# Substitutions in a minibinder against SecB

The target is SecB from Alteromonadales, a chaperone that holds newly made proteins unfolded for export. The site comprises an exposed β-strand, a neighbouring helix and nearby loops. The binder, 70 residues long, lays its third strand alongside the target's strand.

Target sequence: MTTAPQKKIALSKIYTKDVSCESPKGVKILLAPLNKPTVVVNVGGKTERITETAWEVELSITVTLKSDDSPMFLVEIYQGGLFECHGLSNEELHRVLNTDCMEIIFPYARETIDSLAVKSGFPPVALQPVDFSAIYNQALSERELES

Starting binder: RLHFARIDRSPPPRIALVYENEDGDLNVLIAYADADGEDLLDIFRDVIFSQDFSEEDKERAEAFLREALQ

The two are predicted to dock like this:
């Protein structure tokens, strides 16, 4: 006799929800040396219950390559994944959606970003993996200290 | 709301800021720069101040940046 239902997380669909890409300086920037280039990345995540057991996880990433405080290349992507989730407590579900699920869909967004950078005449951005578990655990620690 | 920041000085140097947006969702701002010393401070400060943060959060992030680069 089992005492609990089997825990299960399964990706059922992965899809790009929206993407934009801009190279505002055109080809001339490929001829000039970059001066003190800066890469600025924003990574956001959110989740939405779609059915009793299905959740959409959305990872938003914006990347801006700057040189001389001017944007050279901009990309924004909204990467989606639909997950079936069974047998998790509310606390377990919250953690999994914001850590494991984000980690699963991140490489798909990274690939699209790198492809667009190369097609725009820039090197791939090659985002380092984001440790969503570490970020999640540290945010929990700060809330526990406040209570 | 800004939660915490982390700086990694391994090339390329980077700063990461973790914050909650208006909806309460966690977000991470990461900036990479090929610089050191005061140039690095100036670059990361400019990145912070170009964001759509509240003035309070910009000041908190700048204070963290200055302390972390000491």
């Amino acid at each position: 006799m089992t005492t609990a239902p089997q825990k299960k997380i399964a990706l059922s669909k992965i899809y790009t929800k929206d993407v934009s890409c801009e190279s505002p300086k055109g080809v001339k920037i490929l001829l000039a040396p970059l001066n003190k280039p800066t890469v600025v990345v924003n990574v956001g995540g959110k989740t939405e219950r779609i059915t009793e057991t299905a959740w959409e996880v959305e990872l938003s990433i914006t990347v801006t390559l700057k040189s001389d405080d001017s944007p050279m290349f901009l990309v924004e992507i909204y990467q989606g994944g639909l997950f079936e989730c069974h047998g998790l407590s509310n606390e377990e579900l919250h953690r999994v959606l914001n850590t494991d699920c984000m980690e699963i869909i991140f490489p798909y967004a990274r690939e699209t970003i790198d492809s667009l950078a190369v097609k725009s005449g820039f090197p791939p951005v090659a985002l380092q993996p984001v440790d969503f578990s570490a970020i999640y655990n540290q945010a929990l620690s700060e809330r526990e200290l406040e209570s | 709301r800004l939660h915490f920041a982390r700086i990694d000085r391994s090339p390329p140097p980077r700063i990461a800021l973790v914050y909650e947006n208006e909806d309460g969702d966690l977000n991470v701002l990461i900036a990479y720069a090929d610089a050191d010393g005061e140039d690095l401070l100036d670059i990361f400060r400019d990145v912070i101040f170009s964001q759509d943060f509240s003035e309070e959060d910009k000041e908190r992030a700048e204070a963290f940046l200055r302390e972390a680069l000491q």

All structures and effects here are computed by a prediction model, and no binding has been measured. Each step modifies the best design so far, called the reference, and is compared with it.

## Step 1: N27R

Binder N27, on the third strand, only grazes target N42, V43 and G44. Does N27R give better affinity than the reference has?

Prediction: Yes, better affinity. Arginine hydrogen-bonds to target N42 and S60 and rests against G44. Its length probably brings polar partners within reach. N27R joins the reference.

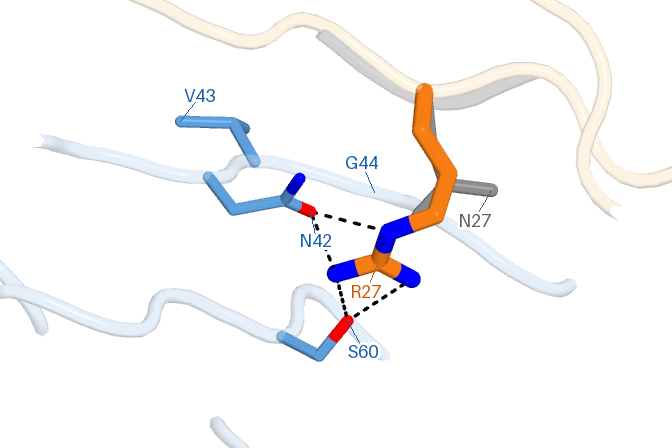
N27R beside target N42, V43, G44 and S60, with the old side chain gray, the new one orange and target residues blue. These views use one predicted model apiece and draw its polar contacts as dashes; the discussion ignores those that don't recur across predictions.

## Step 2: R27L, A31I, A33V

Binder R27 bonds to target N42 and S60. Further along the binder, A31 brushes target V39 and V40, and loop residue A33 brushes P37 and T38. With R27L, A31I and A33V, would the complex be more or less stable?

Prediction: Much less stable. No reliable binding arrangement emerges. Leucine cannot make arginine's side-chain hydrogen bonds, a plausible cause, though the other substitutions may contribute.

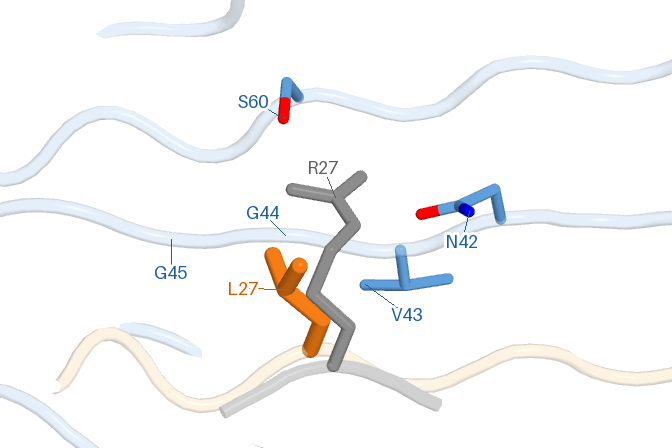
R27L with target N42, V43, G44, G45 and S60.

## Step 3: L26F

Binder L26, on the third strand, lies against A139 of the target helix. Is the effect of L26F on affinity positive, negative or null?

Prediction: Essentially null. The ring touches target A139 and R143, but binder E20 loses its salt bridge to R143. Gain and loss may cancel, and the reference keeps leucine.

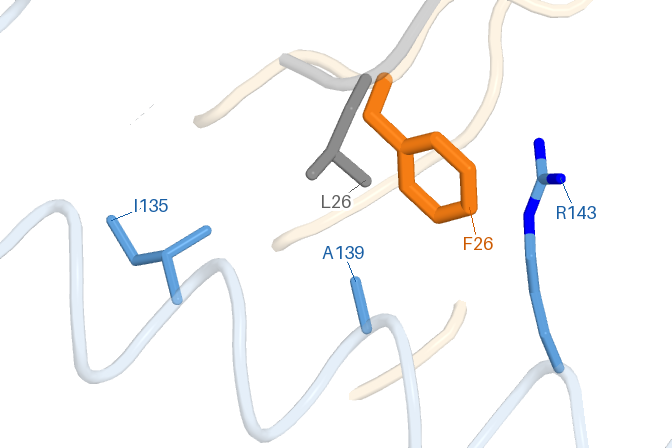
L26F with target I135, A139 and R143.

## Step 4: D25E, Y32F, D34S

On the binder's third strand, D25 skims target K46, while Y32 pairs with the V39 backbone and contacts V39 and V41. Binder loop residue D34 skims target P37. True or false: the D25E, Y32F, D34S variant would outperform the reference.

Prediction: False, it would underperform. S34 hydrogen-bonds to target P37, and binder R14 to target Q128, while E25 remains peripheral. F32 loses target V41, which may outweigh those gains.

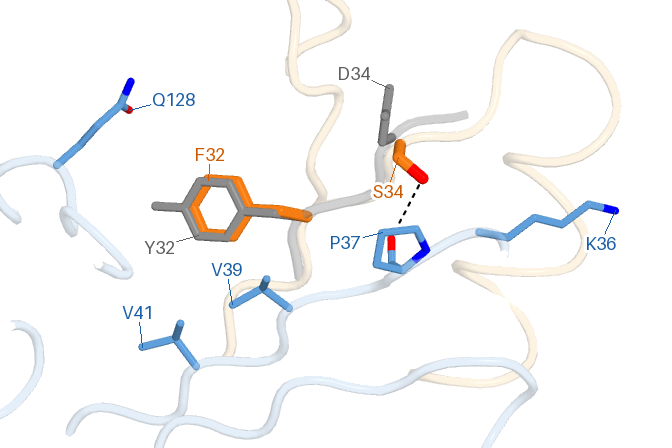
Y32F and D34S with target K36, P37, V39, V41 and Q128.

## Step 5: Y32F

Binder Y32 lies against target V39 and V41. Does Y32F alone, which removes just the hydroxyl, reduce binding?

Prediction: Yes, it reduces it sharply. Backbone pairing survives, but the target V41 contact goes, and binder L26 loses target A139. The ring may sit differently without its hydroxyl. The companion substitutions in step 4 apparently soften the damage.

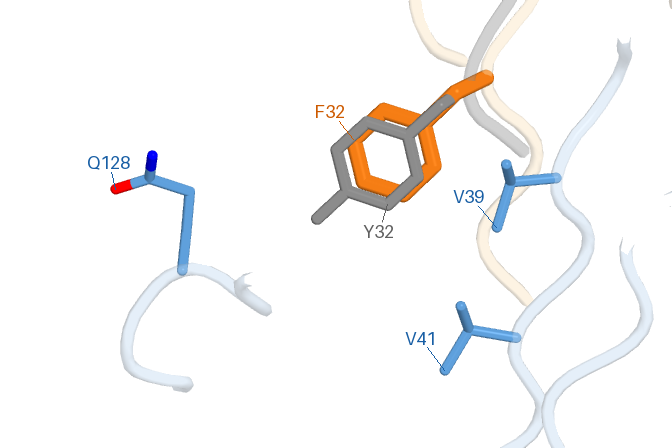
Y32F with target V39, V41 and Q128.

## Step 6: V18F, R27N, L29N

Binder V18, on the second strand, meets target I135. On the binder's third strand, R27 bonds to target N42 and S60, and L29 lightly touches V40, V41 and N42. Is binding gained or reduced with V18F, R27N and L29N?

Prediction: Greatly reduced. The model finds no dependable placement for the binder. Lost arginine bonds, crowding by phenylalanine and asparagine's weak preference for strands could all contribute.

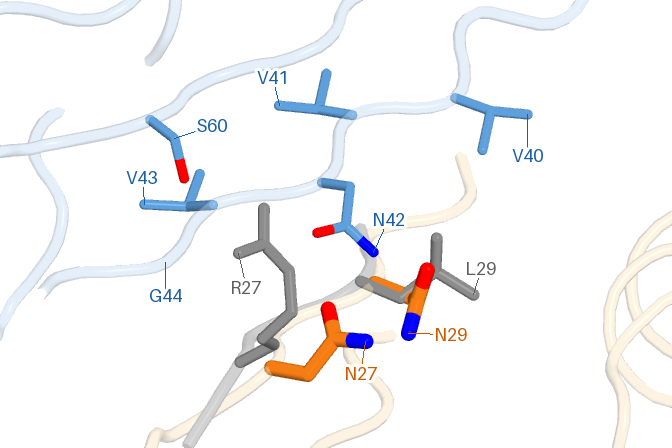
R27N and L29N overlaid on the reference pose, with target V40, V41, N42, V43, G44 and S60.

## Step 7: V28F

Binder V28 pairs with the backbone of target V43, and its side chain meets I135 on the target helix. Does V28F give better affinity than the reference has?

Prediction: No, poorer affinity. The ring reaches target V43, V130, F132 and I135, yet the added contact does not help. Its bulk may strain the fit between the paired strands.

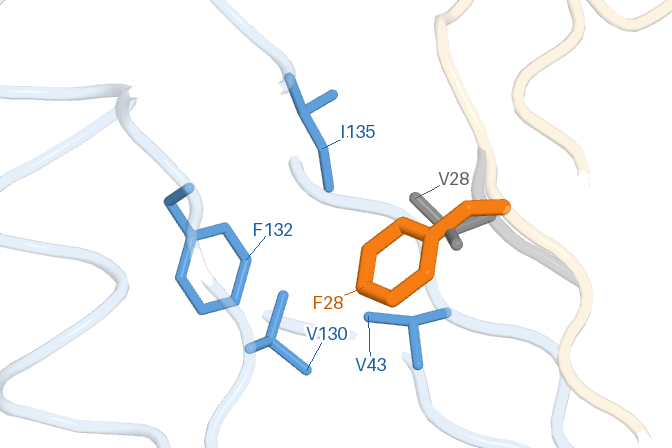
V28F with target V43, V130, F132 and I135.

## Step 8: H3T, L29F, D39Q

Binder H3, on the first strand, rests on target E142, and binder L29 grazes V40, V41 and N42. In the binder's first helix, D39 forms a salt bridge with target K36. Would H3T, L29F and D39Q make the complex more or less stable?

Prediction: Much less stable. T3 keeps target E142, F29 leans on N42, and binder D25 settles against target K46. Neutral Q39 has no lasting partner, so the lost charge pair is a suspect, though untested alone.

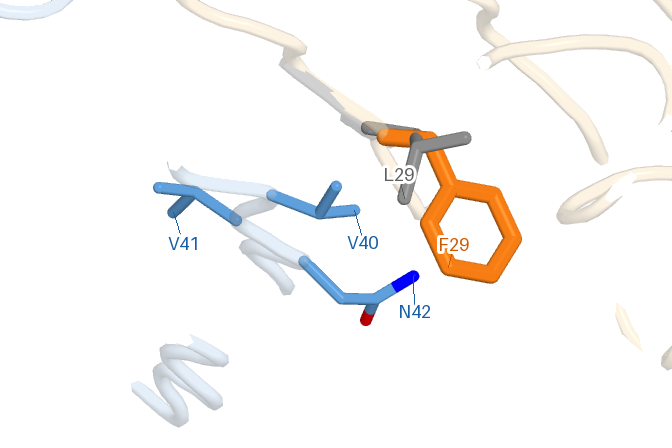
L29F with target V40, V41 and N42.

## Step 9: F4V, L26A, A33G

Binder F4, on the first strand, and L26 meet the target helix at Q138 and A139 respectively, while binder A33 brushes target P37 and T38. Is the effect of F4V, L26A and A33G positive, negative or null?

Prediction: Negative. V4 retains target Q138, but A26 only skims G44 and A139, and G33 makes no consistent contact. Thinner packing and a looser loop are possible reasons.

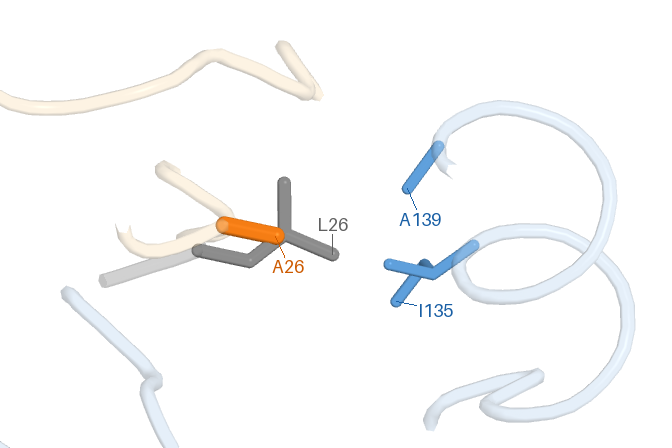
L26A with target I135 and A139.

## Step 10: V28A

Binder V28 pairs with target V43 and touches I135. True or false: the V28A variant would outperform the reference.

Prediction: True, it would outperform it. Alanine keeps the backbone bond and gives up packing against target I135. Together with V28F, this suggests a tight space where a small side chain lets the strands settle. V28A joins the reference.

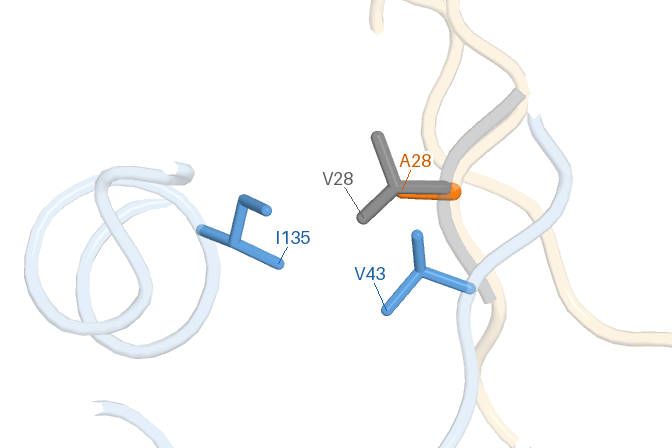
V28A with target V43 and I135.

## Step 11: A28G

Binder A28 engages target V43 through its backbone. Does A28G reduce binding?

Prediction: Yes, it reduces it severely. That bond persists, but the binder shifts, with its H3 losing target E142 and its V47 losing target V40. Glycine probably makes the strand too flexible, whereas alanine restrains it without crowding.

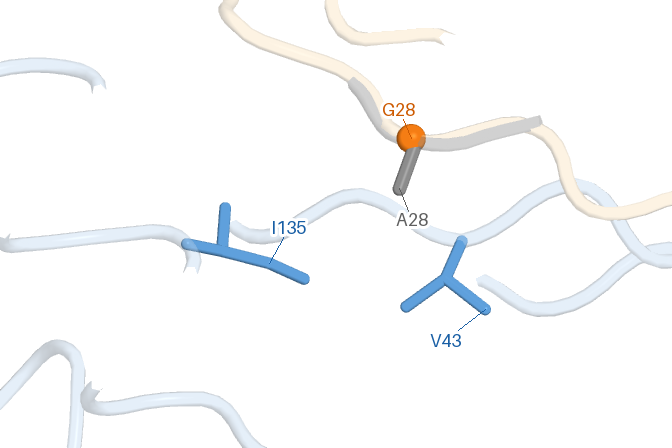
A28G with target V43 and I135.

## Step 12: D34E

Binder loop residue D34 now lies against target K36. Is binding gained or reduced with D34E?

Prediction: Neither; it is about unchanged. Glutamate keeps the charge and the contact, which likely explains the tie. Binder R1 gains a salt bridge to target E146 without evident benefit. The reference keeps aspartate.

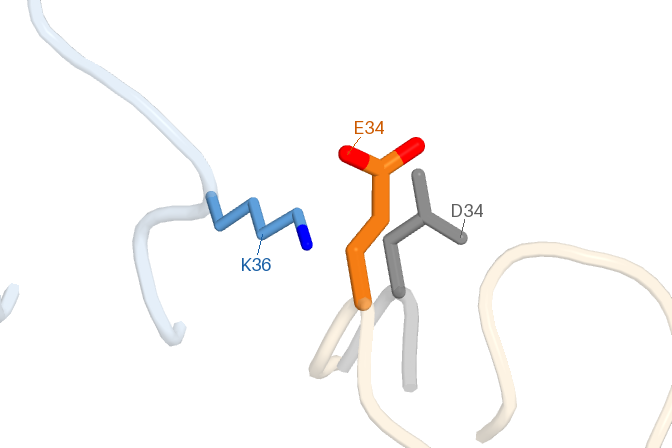
D34E with target K36.

## Step 13: A31V, Y32A, S50E

Binder A31 grazes target V39 and V40, and binder Y32 pairs with V39 while contacting V39 and Q128. S50, in the binder's first helix, has no regular partner. Do A31V, Y32A and S50E give better affinity than the reference has?

Prediction: Yes, better affinity. E50 forms a salt bridge with target K66, V31 touches the target strand lightly, and A32 keeps the backbone pairing. Binder R14 now meets target Q128, perhaps using space the ring vacates. The credit cannot be divided, but an aromatic residue at 32 is evidently dispensable here. All three join the reference.

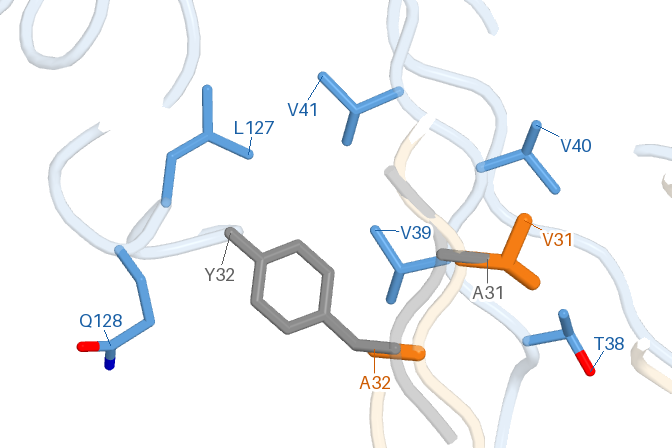
Y32A and A31V with target T38, V39, V40, V41, L127 and Q128.

## Step 14: H3D, E20D, A33G

Binder H3 rests on target E142, second-strand E20 forms a salt bridge with target R143, and binder A33 brushes target T38. With H3D, E20D and A33G, would the complex be more or less stable?

Prediction: Much less stable. Both aspartates pair with target R143, but D3 also sits close to the negative E142. G33 only skims target P37 and T38. Charge repulsion and loop flexibility are plausible causes.

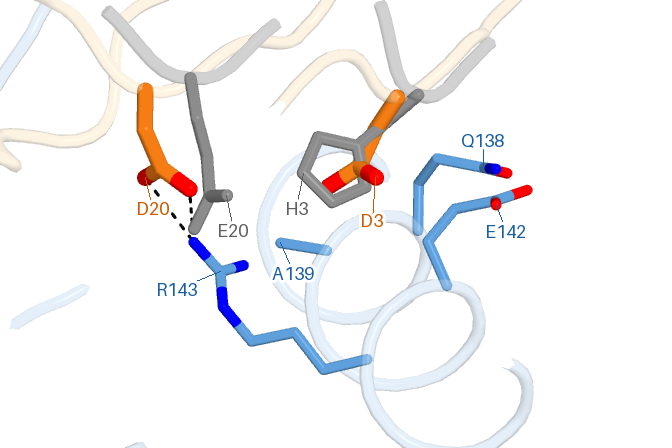
H3D and E20D with target Q138, A139, E142 and R143.

## Step 15: R27N

Binder R27 bonds to target N42 and S60 and lies across V43 and G44. Is the effect of R27N alone positive, negative or null?

Prediction: Strongly negative. Asparagine retains only target G44 and loses the hydrogen bonds. This mirrors step 1 and suggests that the position needs reach as well as polarity.

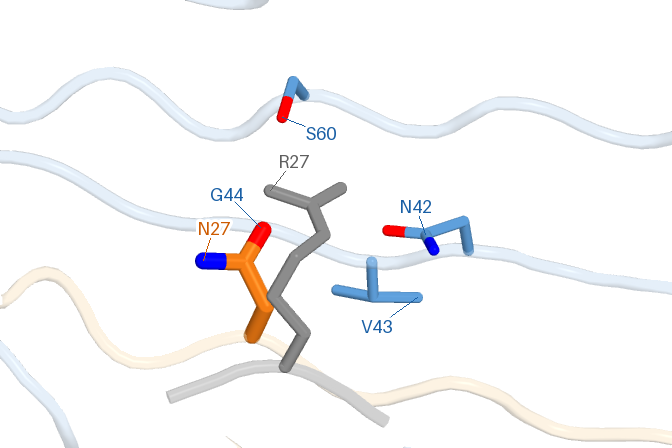
R27N with target N42, V43, G44 and S60.

## Step 16: A33T, D34W, V47L

In the binder's loop, A33 brushes target T38 and D34 contacts target K36. V47, in the binder's first helix, meets target V40. True or false: the A33T, D34W, V47L variant would outperform the reference.

Prediction: False, it would underperform badly. T33 hydrogen-bonds to target T38 and L47 keeps V40, but W34 leaves K36 and scarcely reaches P37. Losing an acid beside the lysine, or adding bulk, may be responsible.

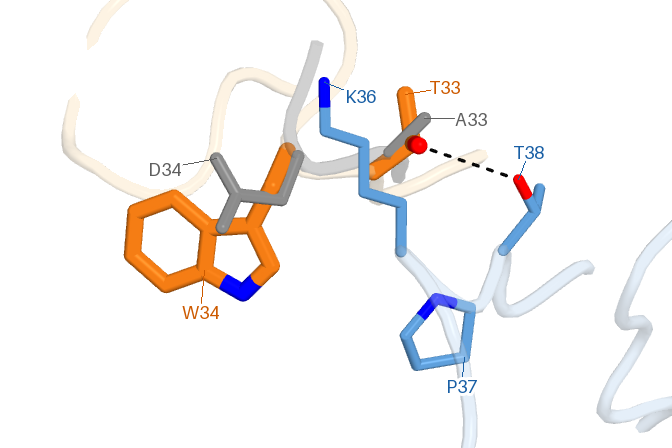
A33T and D34W with target K36, P37 and T38.

## Step 17: F4K

Binder F4 lies against target Q138. Does F4K reduce binding?

Prediction: No, binding holds. Lysine also rests on target Q138, probably through its hydrocarbon stem, although binder R14 loses target Q128. The reference keeps phenylalanine.

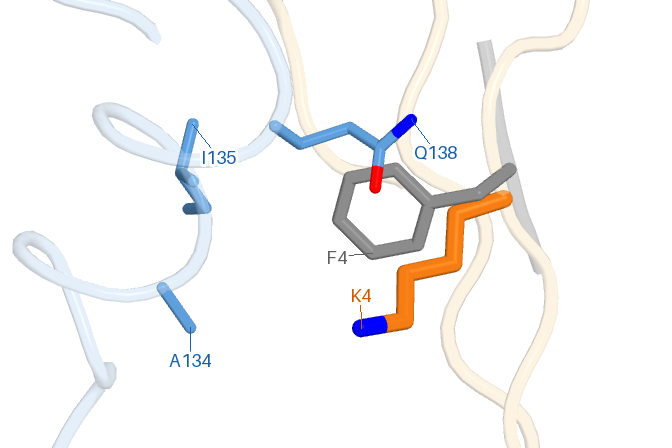
F4K with target A134, I135 and Q138.

## The final design

The best design is the reference from step 13, carrying N27R, V28A, A31V, Y32A and S50E. It is predicted to bind far better than the start, with a confidently modelled interface.

Final binder: RLHFARIDRSPPPRIALVYENEDGDLRALIVAADADGEDLLDIFRDVIFEQDFSEEDKERAEAFLREALQ

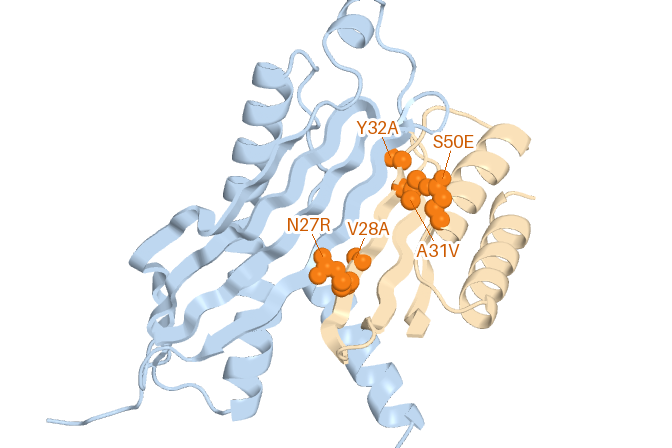
The final complex, with the target pale blue, the binder pale orange and side chains that differ from the start as orange spheres.

## What SecB wants from a binder

The predictions favor a paired strand, with binder positions 28, 30 and 32 bonding to the backbones of target V43, V41 and V39. The clearest side-chain preferences are arginine at 27, reaching target N42 and S60, and alanine at 28. Alanine at 32 does well alongside V31 and E50.

Around this strand, the favored design sets binder V18, L26 and V47 against target I135, A139 and V40, and acidic residues at 20, 34 and 50 near target R143, K36 and K66. Binder position 4 tolerates lysine, 26 phenylalanine and 34 glutamate.

The predictions disfavor asparagine at binder position 27, glycine or phenylalanine at 28, and phenylalanine at 32. Less certainly, since these come only in combinations, they argue against an acid beside target E142, glycine at binder position 33 and removing acids near target K36. Added contact alone is a poor guide to predicted affinity at this site.